# Designing a nanobody against a Delftia nitrile hydratase beta subunit domain

The surface this nanobody covers is part helix and part loop. The helices offer a histidine, a valine and a tryptophan, while the loops add an aspartate, a tyrosine and a second tryptophan. The patch belongs to our target, a nitrile hydratase beta subunit domain-containing protein from Delftia. None of these binders has been made or tested, so structures and outcomes alike are computed.

Target sequence: MPAMPIDPTHPKHTVHQRVVAGFAGHWKAHGDKYPQRFRLPPEELYHLDHVMHKGEHPGTMWGVPLDADPNTRGEMIAIDGTVVSIAPADPAPAA

Starting nanobody: QVQLQESGGGLVQAGGSLRLSCAASGSGSSIDAMGWYRQAPGKQREFVAISRNSTNREAGSVKGRFTISRDNAKNTVYLQMNSLEPEDTAVYYCNVLGELQFYWGQGTQVTVSA

At the start, the binder's Tyr37, Ile50, Asn95, Leu97 and Phe102 gather around target Trp62. Its CDR2 loop reaches target Trp27 and Tyr34, and its CDR3 loop covers target Val20. Each mutant is built on the running best and compared with it.

Mutant 1. Predicted affinity for T55K+R57I+F102I goes down. In the running best, binder Thr55 grazes target Asp32, Arg57 rests on target Tyr34, and Phe102 spans target His16, Val20, Met61 and Trp62. Isoleucine may cover less than the ring does, but the mutant cannot be placed reliably, so its contacts are unknown.

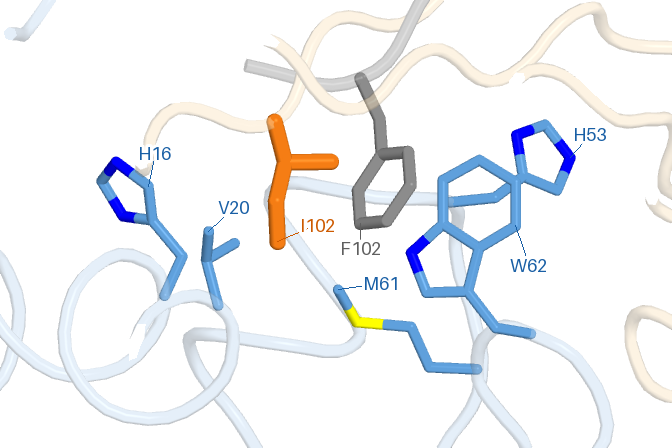
F102I near target His16, Val20, Met61 and Trp62, with the old side chain gray, the new one orange and target residues blue. Each close-up shows one of several predicted models, with close polar atoms joined by dashes; only those that persist from model to model count as bonds in the text.

Mutant 2. Given I50W+R57K+L100G, the nanobody is expected to bind less well than the running best. Binder Ile50 lies against target Tyr34 and Trp62, Arg57 against that same tyrosine, and Leu100 against target Val20. Tryptophan may crowd the aromatic pair, while glycine removes a hydrophobic side chain. No dependable complex emerges to confirm either idea.

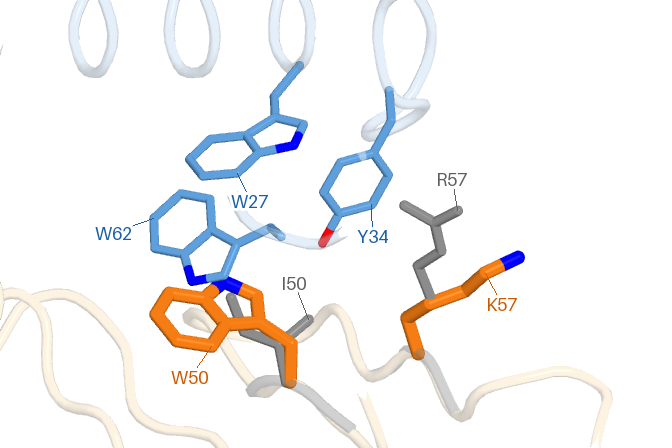
R57K and I50W overlaid on the earlier pose, near target Trp27, Tyr34 and Trp62.

Mutant 3. The modeled complex suggests that I50V+R52K+L100M+F102E tightens binding. In CDR2, Val50 keeps isoleucine's partners, and Lys52 stays on target Trp27 while adding a salt bridge to target Asp32 and a backbone hydrogen bond to Tyr34. In CDR3, Met100 reaches target Ala21 as well as Val20. Glu102 gives up Val20 but hydrogen bonds to target His16, a natural partner for a carboxylate. Elsewhere, binder Ala33 meets target Trp27, and binder Thr55 gains a backbone hydrogen bond to Tyr34. The credit cannot be divided, and all four substitutions carry forward.

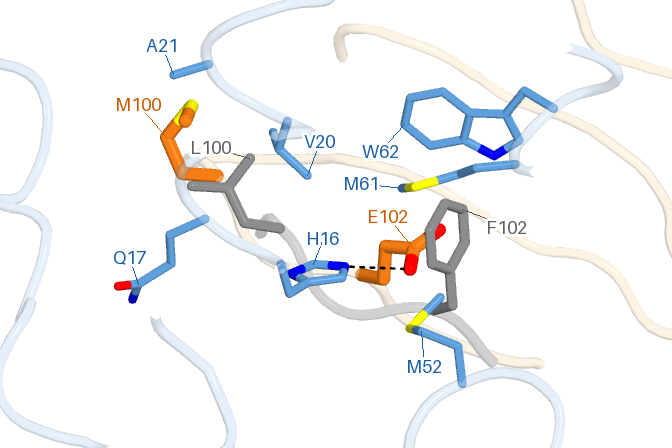
F102E and L100M near target His16, Val20, Ala21, Met61 and Trp62.

Mutant 4. With T55L, predicted affinity drops sharply. Thr55 in CDR2 nestles against target Asp32, Lys33 and Tyr34, hydrogen bonding to the Asp32 backbone and, through its own backbone, to Tyr34. Leucine is larger and lacks a hydroxyl, so it probably fits this loop poorly, though the mutant's position is uncertain.

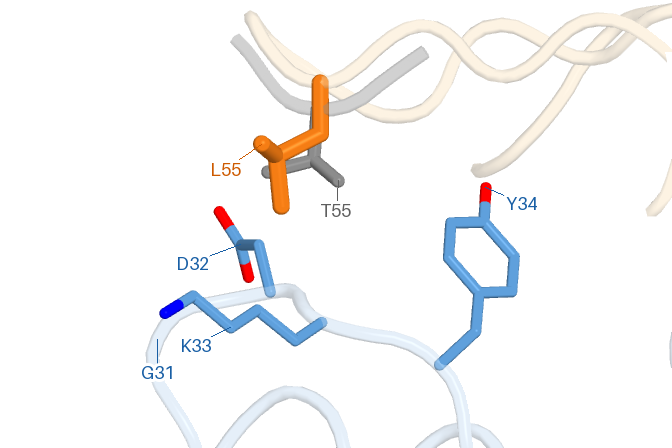
T55L beside target Gly31, Asp32, Lys33 and Tyr34.

Mutant 5. N53Y+R57L+N95L is expected to fall far short of the running best. All three original residues make hydrogen bonds: Asn53 to target Asp32, Arg57 to the backbone of target Trp62 and Gly63, and Asn95 to Trp62. Disturbing them together could explain the loss, but there is no trustworthy new structure to check.

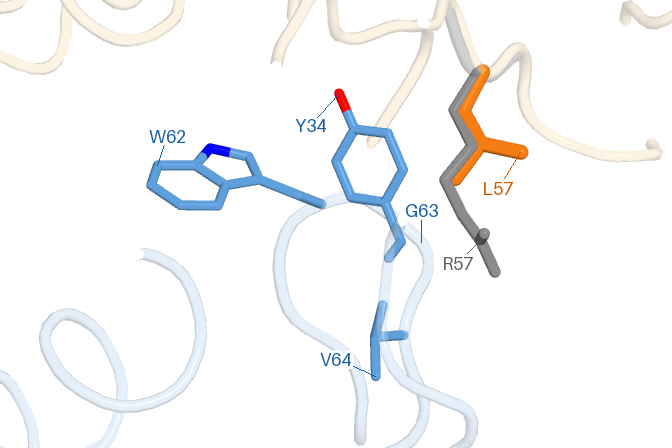
R57L overlaid on the earlier pose, near target Tyr34, Trp62 and Gly63.

Mutant 6. Modeling suggests that N53I+R57L+N95T+E102K greatly loosens binding. The same three hydrogen-bonding positions change, and the binder's charge beside target His16 reverses. Lysine cannot accept a hydrogen bond as glutamate can, although without a reliable pose the cause stays open.

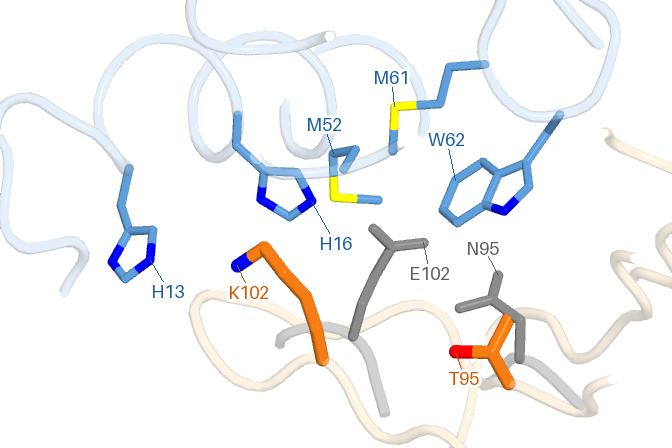
E102K and N95T overlaid on the earlier pose, near target His16, Met61 and Trp62.

Mutant 7. Predicted affinity for G28I+R57L+L97G+M100V falls steeply. Gly28 in CDR1 has no steady contact, but binder Leu97 touches target Val20, Trp27 and Trp62, and Met100 covers target Val20 and Ala21. Shrinking both plausibly strips away hydrophobic packing, on top of losing the binder's Arg57 side chain. The new contacts cannot be resolved.

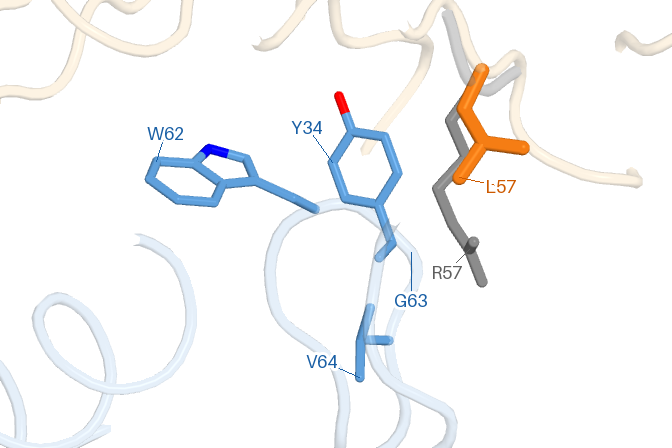
R57L superimposed on the earlier pose, beside target Tyr34, Trp62, Gly63 and Val64.

Mutant 8. Given A33L, the nanobody is expected to surpass the running best. Alanine at this CDR1 position touches only target Trp27, whereas leucine reaches Trp62 too, probably filling hydrophobic space between the rings. Binder Tyr37 and Glu102 gain hydrogen bonds to target His57, and binder Trp104 gains one to target Glu56, while Thr55 loses its bond to the target's Asp32 backbone. Leu33 is kept.

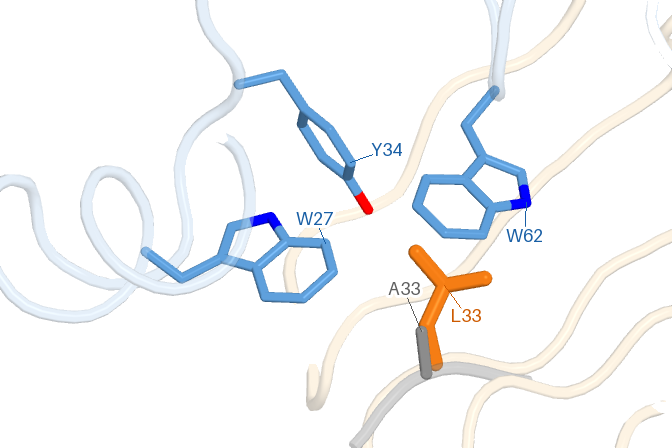
A33L near target Trp27, Tyr34 and Trp62.

Mutant 9. The modeled complex points to tighter binding with R57L+G98V+E99G. Leu57 lies against target Tyr34 and Gly63, giving up arginine's hydrogen bonds to the target backbone. CDR3 positions 98 and 99 make no steady contact before or after, so the contacts do not readily explain the gain. All three carry forward, and R57L shows that a substitution seen in losing combinations can still belong in a winning one.

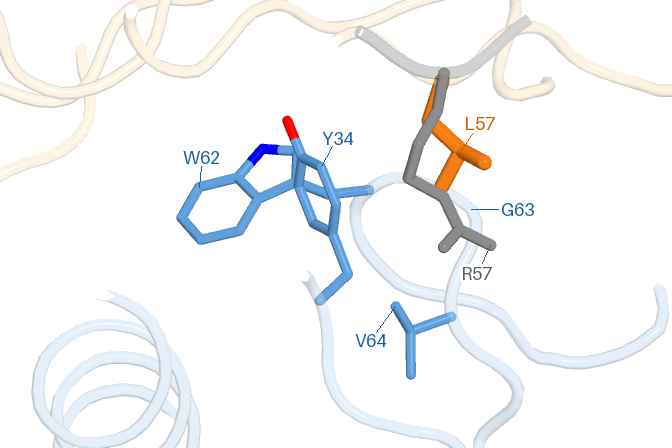
R57L near target Tyr34, Trp62, Gly63 and Val64.

Mutant 10. Predicted affinity for T55P+L57F+N95D+M100Y goes down a long way. Binder Pro55, which has no backbone NH, loses threonine's hydrogen bond to target Tyr34 and touches only target Lys33. Phe57 also leaves Tyr34, keeping Gly63. In CDR3, Asp95 still bonds to target Trp62 and Glu102 gains a bond there, while Tyr100 lacks methionine's contact with target Gln17. The lost hold on Tyr34 is a plausible cause, though it is not isolated.

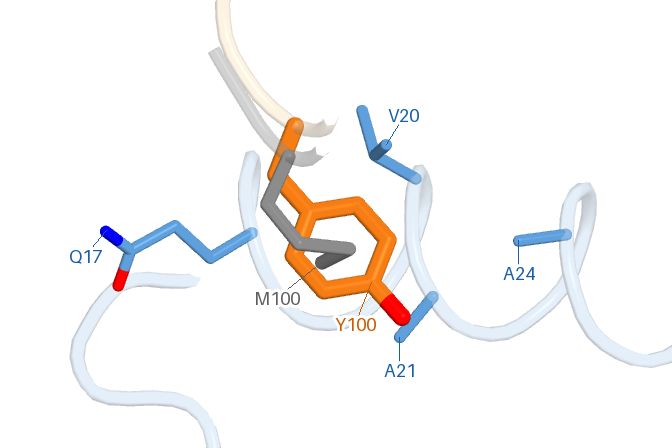
M100Y near target Gln17, Val20, Ala21 and Ala24.

Mutant 11. V50I+T55N+E102F is expected to bind far less well than the running best. Binder Ile50 keeps valine's partners, and Asn55 retains the backbone bond to target Tyr34 while adding a bond to the target's Gly31 backbone. Phe102 touches more of the target, including Val20, Val51 and Met52, but forfeits the hydrogen bonds glutamate now makes to target His16 and His53. Binder Tyr37 picks up a bond to His53. Glutamate's polar pairing may be worth more than broad packing, though the other substitutions could contribute.

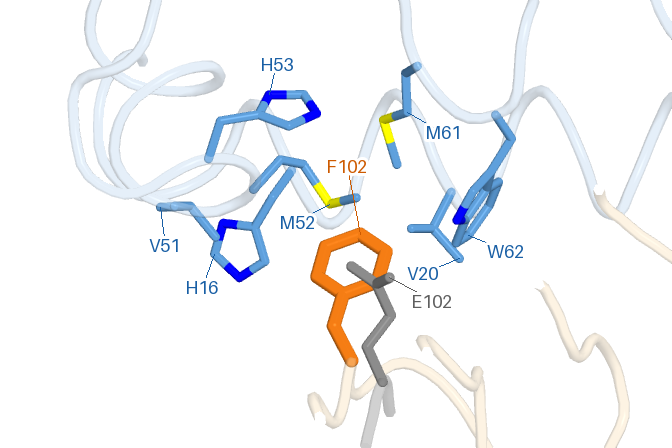
E102F near target His16, Val20, Met52, His53 and Trp62.

Mutant 12. Modeling indicates much looser binding for L33S+V50D+T55R+L57F. The original four residues collectively cover target Trp27, Tyr34 and Trp62. Serine and aspartate would put polar groups against those rings, and arginine and phenylalanine add bulk to CDR2. Any of these might hurt, and no convincing pose separates them.

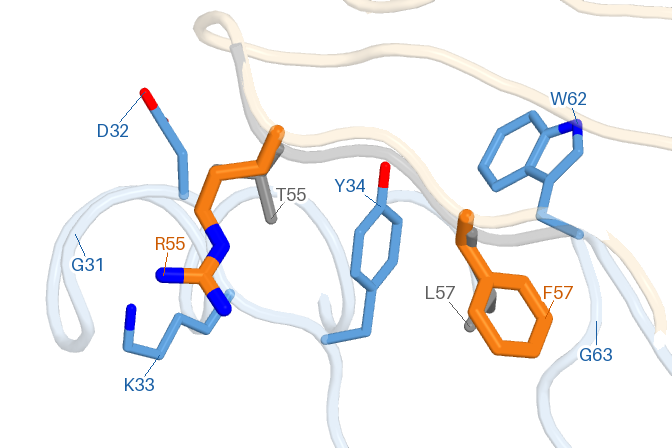
T55R and L57F overlaid on the earlier pose, near target Asp32, Tyr34 and Gly63.

Mutant 13. Predicted affinity for L33R+V50I+N53P+E102D plunges. The mutant has no clear placement, but chemistry suggests reasons. Binder Arg33 brings charge to the target's two tryptophans, Ile50 adds bulk nearby, Pro53 cannot donate a hydrogen bond to target Asp32, and Asp102 may be too short to reach both target histidines.

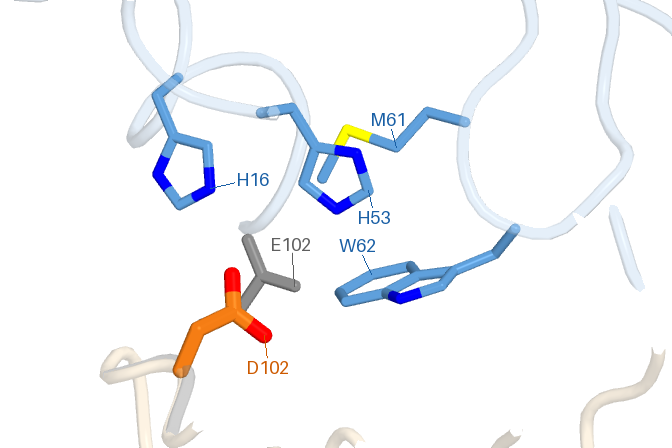
E102D overlaid on the earlier pose, near target His16, His53 and Trp62.

Mutant 14. Given V50W alone, the nanobody is expected to trail the running best by a wide margin. Binder Val50 tucks against target Tyr34 and Trp62, where an indole ring probably has too little room. The new contacts are uncertain, but the result agrees with mutant 2.

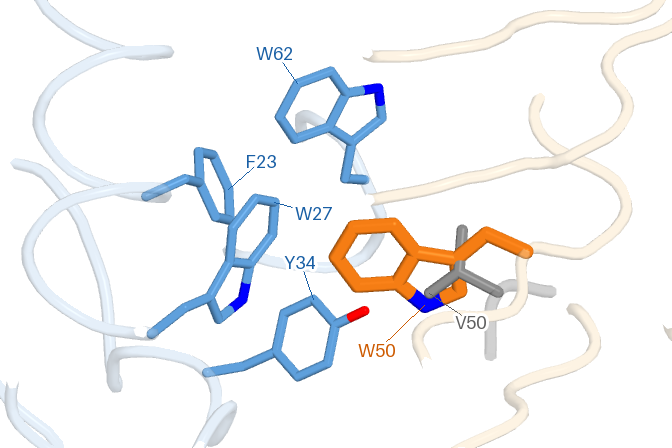
V50W near target Phe23, Trp27, Tyr34 and Trp62.

Mutant 15. Modeling suggests that L33V+N53T+L97F+E102K weakens binding severely. Both binder leucines touch target Trp27 and Trp62, where valine may fall short and phenylalanine may crowd. The other substitutions put hydrogen bonds to target Asp32, His16 and His53 at risk. With no settled pose, these remain guesses.

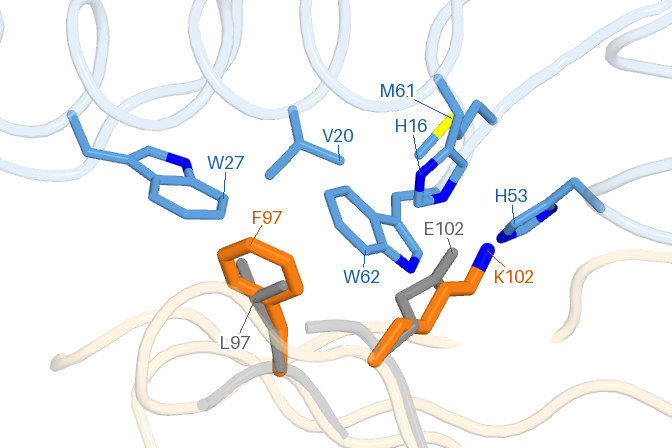
E102K and L97F overlaid on the earlier pose, near target His16, Val20, Trp27, His53 and Trp62.

Mutant 16. Predicted affinity for S51N+N53L+E102L is far lower. Binder position 51 only brushes target Tyr34 either way. Leu53 still touches target Asp32, and Leu102 still touches target His16 and Trp62, but the hydrogen bonds to Asp32, His16 and His53 vanish. Nonpolar contact seems a poor replacement for them.

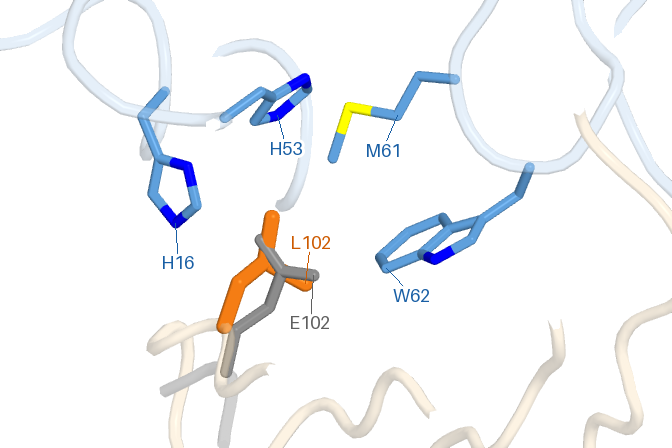
E102L near target His16, His53, Met61 and Trp62.

Mutant 17. L33P is expected to fall short of the running best. Proline touches target Trp27 and Trp62 just as leucine does, so the contacts alone do not explain the loss. It may fill the space less fully or constrain the CDR1 backbone.

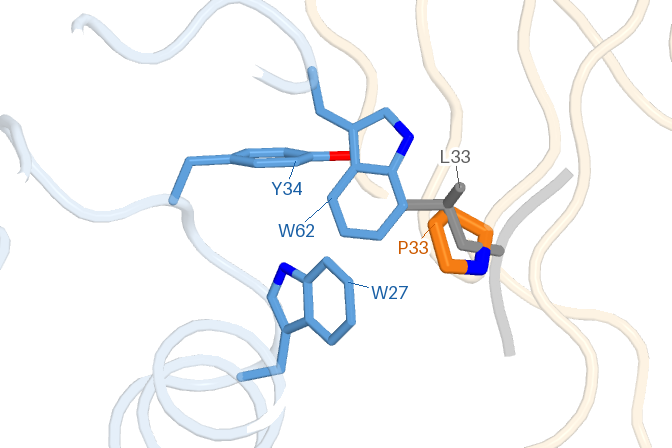
L33P near target Trp27, Tyr34 and Trp62.

The overall best is mutant 9, which carries A33L+I50V+R52K+R57L+G98V+E99G+L100M+F102E. It is predicted to bind far better than the starting nanobody, with moderate confidence in the modeled interface.

Final nanobody: QVQLQESGGGLVQAGGSLRLSCAASGSGSSIDLMGWYRQAPGKQREFVAVSKNSTNLEAGSVKGRFTISRDNAKNTVYLQMNSLEPEDTAVYYCNVLVGMQEYWGQGTQVTVSA

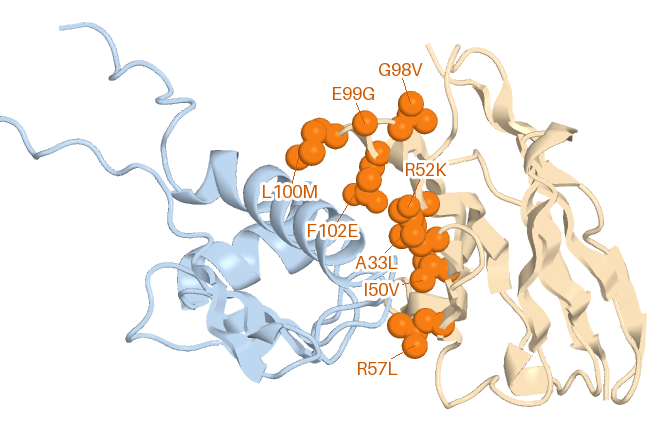
The whole final complex, with the target pale blue, the binder pale orange and side chains that differ from the start as orange spheres.

Against this target, the predictions favor aliphatic side chains of the right size around the aromatic residues Trp27, Tyr34 and Trp62. The binder supplies Leu33, Val50, Leu57 and Leu97, of which Leu33 is the only gain shown by a single substitution. Binder Tyr37, Phe47 and Asn95 also hold target Trp62, and Met100 covers the target helix around Val20.

Around that hydrophobic center, the predictions favor matched polar partners: binder Lys52 and Asn53 for target Asp32, a compact Thr55 with its backbone bonded to target Tyr34, and Glu102 for target His16 and His53. The clearest things to avoid in the binder are tryptophan at 50, leucine at 55 and proline at 33, each of which lowers predicted affinity alone. Every mutant that replaces Asn53, Asn95, Leu97 or Glu102 also fares much worse, though always alongside other substitutions.